Substitutions in a nanobody designed against a putative pterin-4-alpha-carbinolamine dehydratase

The starting design is a 123-residue nanobody that the model cannot place on its target with any confidence. The target is a putative pterin-4-alpha-carbinolamine dehydratase from unclassified Elusimicrobiota. Every structure here, and every gain or loss, is a computational estimate rather than a measurement.

Target sequence: MEALKEEEIQEKLRYLPNWKVENNTLVRMQTFPNYLDALEFVYKVGHAAETADHHPDIFMNYKRVTVKYWTHRANGITELDFKMAGIVEKLVTENYHERDAKN

Starting nanobody: QVQLQESGGGLVQAGGSLRLSCTASGRLFFVLHMGWFRQAPGKDREFVAAIDLVVDTTDNAGSVKGRFTISRDNAKNTVYLQMNSLKPEDTAVYYCAAGSDFRRLSLETVDYWGQGTQVTVSS

The predicted pose of the binder on its target:
């Protein structure tokens, strides 16, 4: 599995408008309506990651969750990272509504 | 605590169809799998079908593959078992099951059971 070139990354990002690239890493931030929704999201992302044997960094700050995907063995972003980003995005859109950030 | 309520069981002639429903309520935050098991008279409870509620993959026992289809509705709190081409050997009490374990739904990973609904297939 090889790291994607910058042009490939930018093309795939067109289909994931809520994701961005920071420091060669796919990043998604989501604020949830309440703390338990954020925990539920984290748990389900964890299940998807374990199922795929490809795990993100997850940061949880109260109701805000940041999910980061990259591939260590490729030293970059791969097709698998984008596949996982798609799964994560589906979890957000099927189960939760976007909320305005209060801070 | 999760509560599971089955419906849709009954008597049907061989070759016929039934659709079972199971509605989950309570604290569903961590439920990852839902599915169906069955128990025929004098036999052990056995796996029938399951759906992974996160990745939407399904798993069917070999004995029902191609005849039974598990699905869920938009609310994600109800799963269905569509049973086609029913045979007398499908006669059993069907139990809805749910689990929070990352592993596939099995007798070892089920956390919650329904009360069961009788399906009887006459020859």
């Amino acid at each position: 599995m090889e790291a994607l070139k910058e042009e490939e990354i930018q093309e795939k990002l067109r289909y994931l408008p809520n994701w961005k690239v920071e420091n060669n890493t796919l990043v998604r931030m989501q604020t949830f309506p309440n703390y338990l929704d954020a925990l539920e999201f984290v748990y389900k992302v964890g299940h998807a990651a374990e199922t795929a044997d490809h795990h993100p960094d997850i940061f949880m700050n109260y109701k805000r969750v940041t999910v980061k995907y990259w591939t260590h063995r490729a030293n970059g972003i791969t097709e698998l990272d984008f596949k996982m980003a798609g799964i994560v995005e589906k979890l957000v859109t099927e189960n939760y509504h976007e909320r305005d950030a209060k801070n | 605590q999760v509560q599971l309520q089955e419906s849709g069981g009954g008597l049907v002639q061989a070759g016929g169809s039934l659709r079972l429903s199971c509605t989950a309520s309570g604290r569903l935050f961590f439920v990852l799998h839902m599915g169906w098991f069955r128990q025929a008279p004098g036999k052990d409870r056995e796996f029938v079908a399951a759906i992974d509620l996160v990745v939407d993959t399904t798993d069917n026992a070999g004995s029902v593959k191609g005849r039974f289809t598990i699905s869920r509705d938009n609310a994600k709190n109800t799963v269905y078992l569509q049973m086609n081409s029913l045979k007398p050997e499908d006669t059993a009490v069907y139990y809805c099951a749910a689990g929070s374990d990352f592993r596939r739904l099995s007798l070892e990973t089920v956390d919650y059971w329904g009360q069961g609904t009788q399906v009887t297939v006459s020859s």

Residues are numbered sequentially along each chain, without an antibody numbering scheme. Each round is compared with the parent sequence, meaning the best design up to that point.

Round 1 makes F30Y in the nanobody's CDR1, and it ranks worse. The substitution keeps the aromatic ring and adds a polar hydroxyl at its tip. Neither version has a reliable pose, so contacts cannot explain the difference, and F30 stays.

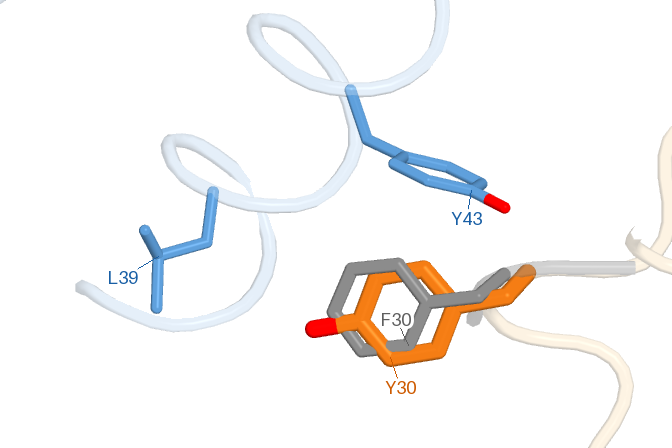
F30Y with target L39 and Y43, showing the old side chain in gray, the new one in orange and the target residues in blue. The close-ups each come from a single predicted structure, whose polar contacts are dashed; some don't hold up in repeat predictions, and the text doesn't count them.

In round 2, L32F, also in CDR1, comes out behind in the prediction. A branched aliphatic side chain gives way to a larger, flat ring, and the added hydrophobic surface leaves the placement as uncertain as before. Leucine is kept.

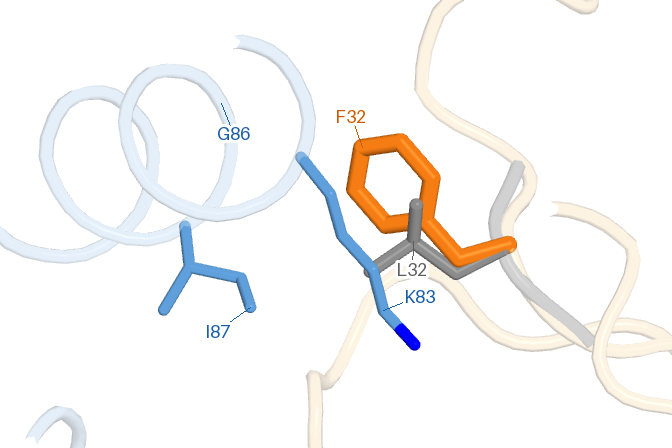
L32F with target K83, G86 and I87, the old binder superimposed on the new pose.

Round 3 moves to CDR3 with S100V, which is predicted to be deleterious. Valine removes the serine hydroxyl and adds branching next to the backbone. With no dependable complex to inspect, the cause is unclear, and the substitution is dropped.

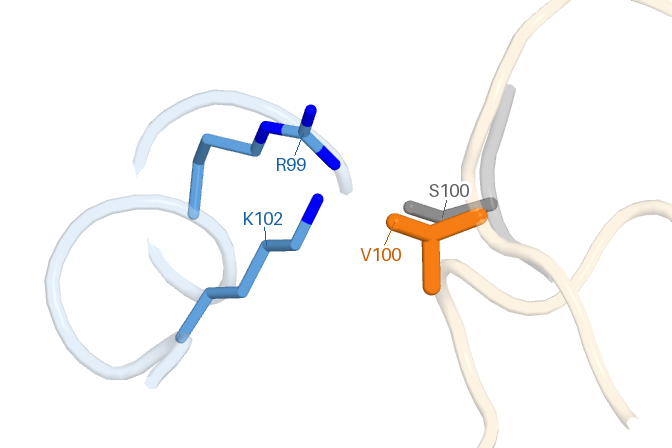
S100V with target R99 and K102, the old binder overlaid on the new pose.

D52Y in CDR2, tried in round 4, is less likely to bind, by the model. Exchanging a short carboxylate for a large neutral ring alters charge and size together, and the nanobody still finds no definite site.

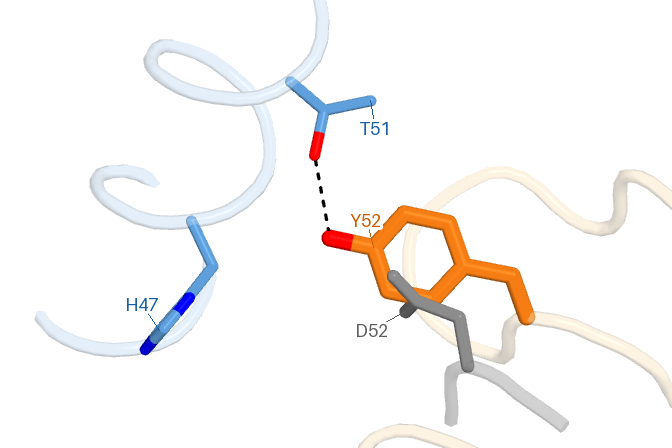
D52Y shown with target H47 and T51.

Round 5 tries D52E at the same position, and it too ranks worse. Glutamate keeps the charge and extends it by one methylene. Both replacements are longer than aspartate, which may indicate a preference for a short side chain, although no trustworthy pose supports that reading. The starting design remains the parent sequence.

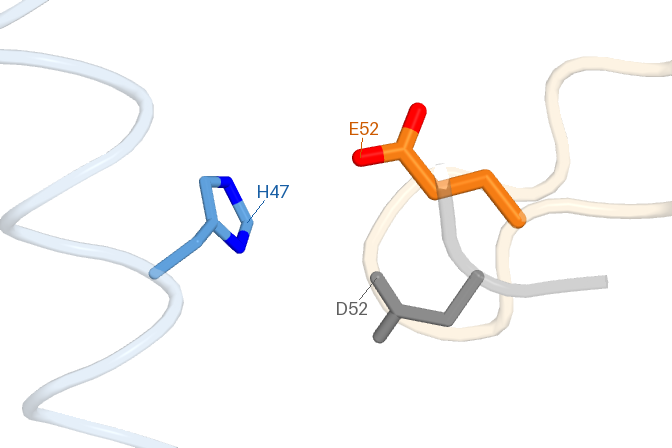
D52E shown with target H47.

Round 6 introduces F29R in CDR1, and it comes out far ahead in the prediction. The nanobody now has a defined pose against a helical face of the target. Its R29 forms salt bridges with target D37 and E40, hydrogen-bonds to the backbone of target L36, and lies against L36 and E40. Arginine plausibly suits this patch because its aliphatic stem can cover nonpolar surface while its positive tip pairs with acids, as phenylalanine cannot. F29R is carried forward.

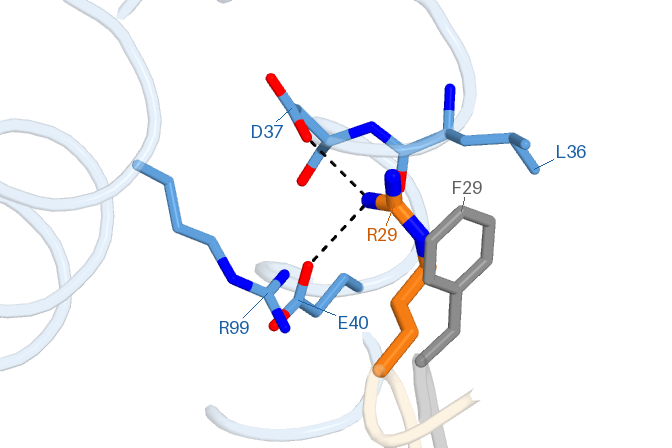
F29R with target L36, D37, E40 and R99.

In round 7, the CDR2 substitution V55A is predicted to be severely damaging. Binder V55 rests on target A48, whereas alanine keeps no consistent contact. Because A48 is itself so small, the binder probably has to supply the bulk that closes the gap. Valine is retained.

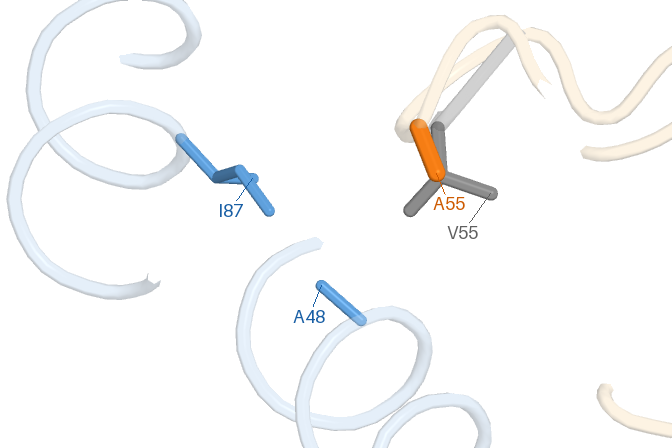
V55A with target A48 and I87.

Round 8, D101S in CDR3, ranks far worse. Binder D101 has no lasting contact with the target, yet with serine in its place the pose becomes uncertain. Interface contacts do not account for this. The aspartate may help hold the loop in shape, and it stays.

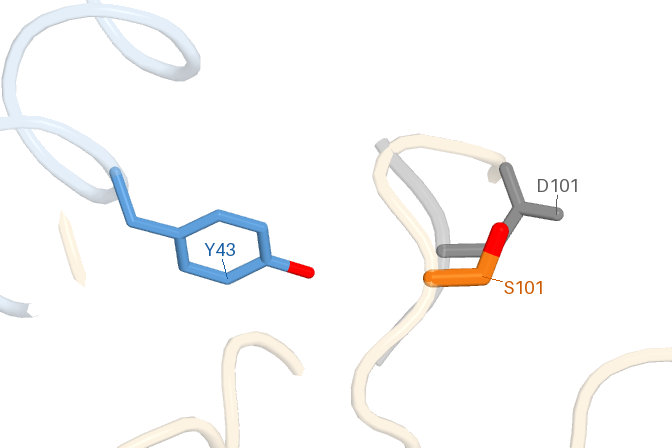
D101S shown with target Y43.

R103P, further along CDR3, falls behind in the prediction in round 9. The arginine makes no stable contact, and the proline only grazes target H47 and T51. Such light contact explains little, and the cost could lie in the lost charge or the constrained backbone. The parent sequence is unchanged.

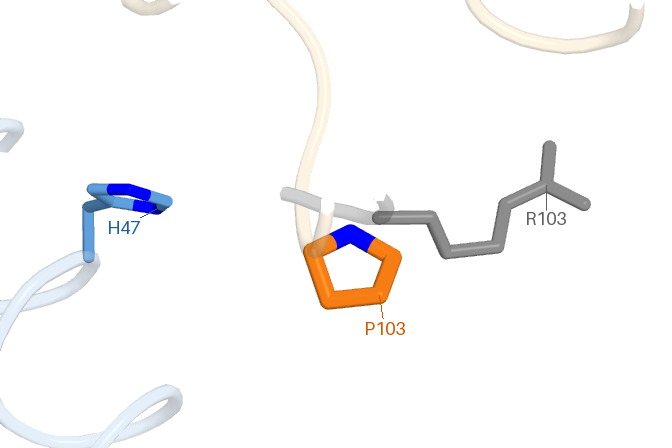
R103P shown with target H47.

Round 10 places proline one position earlier, as F102P, and this is predicted to be advantageous. Binder F102 lies across target Y43, G46, H47 and E50, while P102 merely brushes Y43 and H47. The pose shifts as well. Binder R27 gains a salt bridge to target D37, and binder F30 gains packing against target L39 and a backbone hydrogen bond to target E40. In exchange, binder R29 loses its hydrogen bond to target L36 and its salt bridge to E40, and binder D52 no longer leans on target H47. One reading is that removing the ring, or stiffening CDR3, lets CDR1 settle more favorably along the helix. F102P joins F29R in the parent sequence.

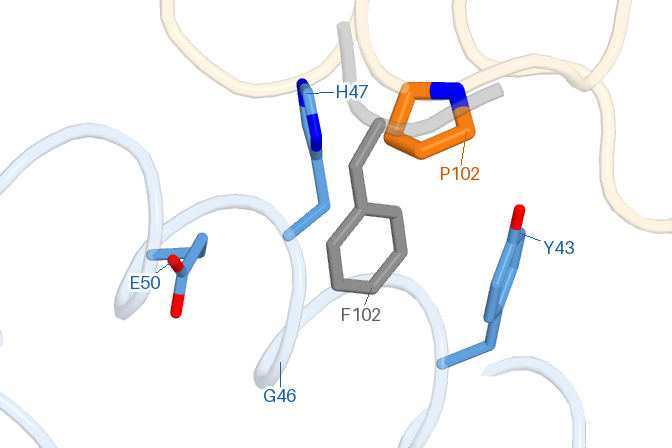
F102P with target Y43, G46, H47 and E50.

In round 11, S100N in CDR3 is predicted to be strongly deleterious. Binder S100 makes a backbone hydrogen bond to target Y43, and with asparagine the model can no longer position the nanobody reliably. The longer amide side chain may disturb the loop geometry that presents this bond. The substitution is discarded.

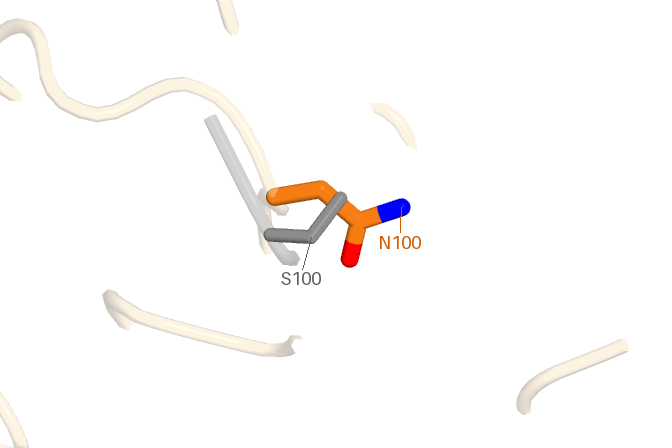
S100N, with no target residue near enough to draw.

Round 12 returns to CDR1 with F30W, which ranks worse. Tryptophan covers the same target residues as phenylalanine, namely L39, E40 and Y43, but lacks the backbone hydrogen bond to E40. Binder R29 meanwhile recovers its bonds to target L36 and E40 and adds a backbone hydrogen bond to target K44. These gains do not rescue the design, which suggests that a close fit at binder position 30 matters more than extra polar contacts next door. F30 stays.

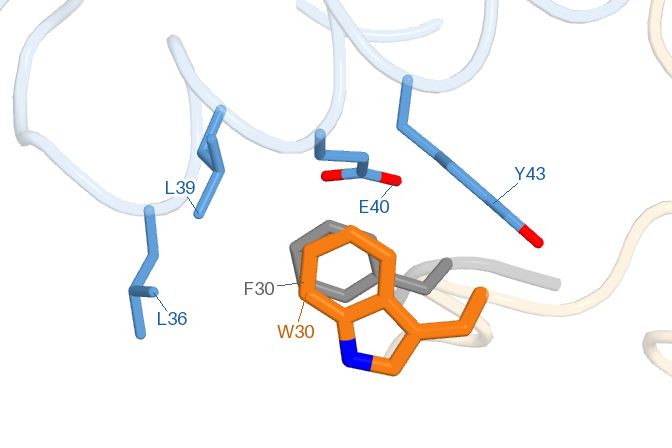
F30W with target L36, L39, E40 and Y43.

Round 13 combines F30I and L32W in CDR1, and the result is far less likely to bind, by the model. Isoleucine holds none of the contacts that binder F30 makes with target L39, E40 and Y43. Binder L32 sits against target Y43 and H47, but W32 meets target K44 and L91 in a different pose. The pair appears to dislodge the loop from its hydrophobic seat, though the blame cannot be divided between them. Neither is kept.

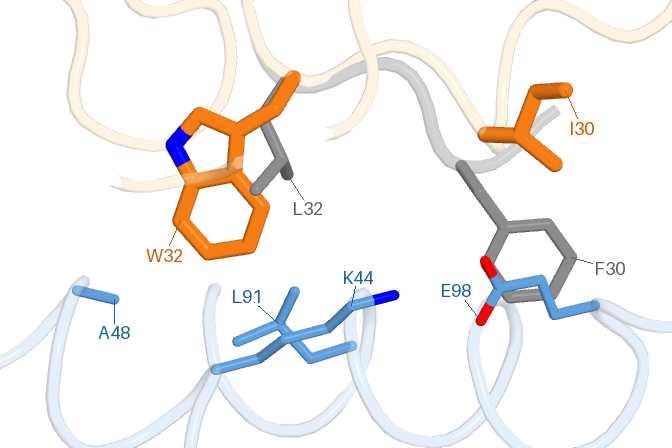
F30I and L32W with target K44, A48, L91 and E98, the old binder superimposed on the new pose.

In round 14, R29I in CDR1 comes out far behind in the prediction. In the parent sequence, binder R29 pairs with target D37 and rests on target E40. Isoleucine still touches E40, along with target L36, but cannot form a salt bridge. Both phenylalanine and isoleucine fare much worse than arginine here, so the positive charge is the likely advantage, and R29 is retained.

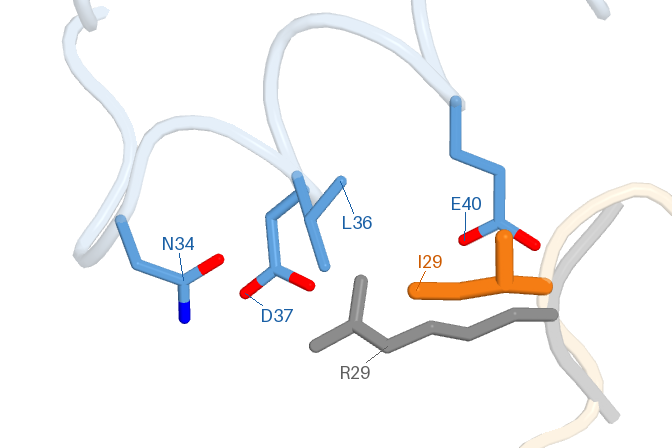
R29I with target N34, L36, D37 and E40.

Round 15 makes L32P in CDR1, and it is predicted to be damaging. Proline keeps leucine's contact with target H47 but loses Y43. Binder R29 gains a salt bridge to target E40, and binder F30 reaches target L36 while losing its backbone hydrogen bond to E40. In the nanobody framework, R72 moves away from the like charge of target K90, and N74 comes off target E94. Proline's short reach and rigid backbone seem to cost more than these rearrangements return, so leucine stays.

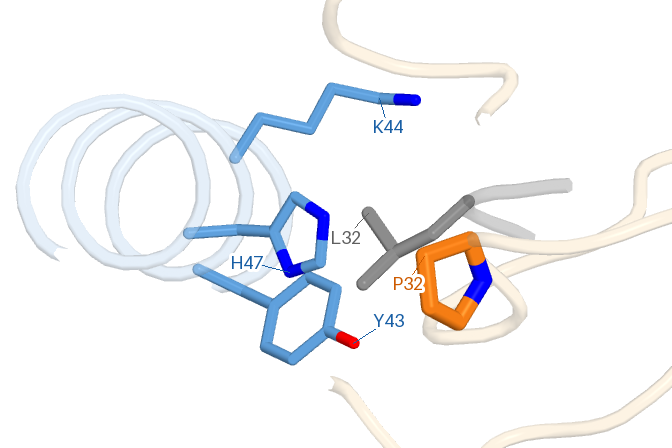
L32P with target Y43, K44 and H47.

Round 16 pairs L28P in CDR1 with S100T in CDR3, and together they are predicted to be beneficial. Binder P28 only skims target E40, as leucine does, and binder T100 preserves the backbone hydrogen bond to target Y43. The unchanged contacts leave the gain unexplained. Proline may restrain CDR1, and threonine may steady CDR3 while keeping the hydroxyl that valine and asparagine lack, but neither substitution is tested alone. Both are carried forward.

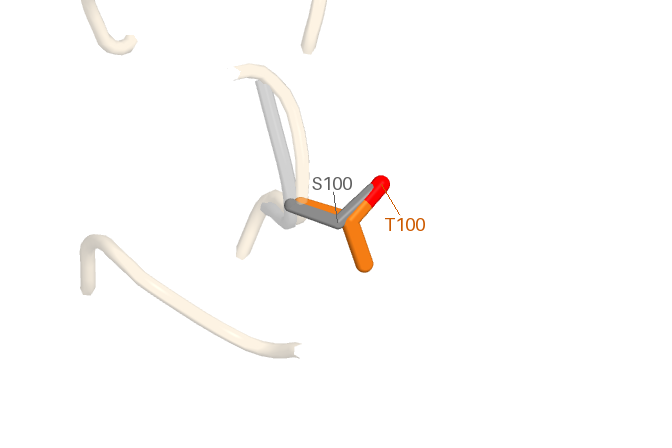
S100T, with no target residue within drawing range.

The best design overall comes from round 16. It carries L28P, F29R, S100T and F102P, ranks far better than the start, and has a confidently predicted interface.

Final nanobody: QVQLQESGGGLVQAGGSLRLSCTASGRPRFVLHMGWFRQAPGKDREFVAAIDLVVDTTDNAGSVKGRFTISRDNAKNTVYLQMNSLKPEDTAVYYCAAGTDPRRLSLETVDYWGQGTQVTVSS

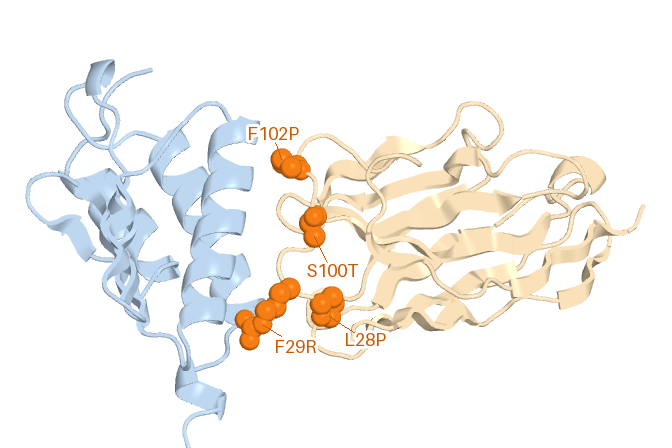
The whole final complex, with the target in pale blue, the binder in pale orange and the side chains that differ from the start as orange spheres.

Against this target, the predictions favor a binder that follows the helical surface from L36 to A48, meeting its acidic end with positive charge and the rest with well-sized hydrophobic groups. Binder R27 and R29 both pair with target D37. Binder F30 covers target L39, E40 and Y43 and makes a backbone hydrogen bond to E40, while binder L32 fits against target Y43, K44 and H47. In CDR2, the short D52 hydrogen-bonds to target H47, and V55 supplies nonpolar bulk over target A48.

Other modelled contacts extend to a second helical stretch. Binder V54 spans target K44, H47, A48 and L91, binder D56 pairs with target K90, and framework R72 pairs with target E94 despite lying near K90. Binder N74 also touches E94. These positions, like R27, are never varied, so their importance is inferred from the pose alone.

In CDR3, the predictions favor a small hydroxyl-bearing residue at 100, with its backbone bonded to target Y43, followed by aspartate at 101 and proline at 102. They disfavor a hydrophobic residue at binder position 29, larger rings at 30, aromatics at 32, longer side chains at 52, alanine at 55, and proline at 32 or 103. They also argue against assuming that a residue without target contacts is free to change, or that added contacts will improve a design.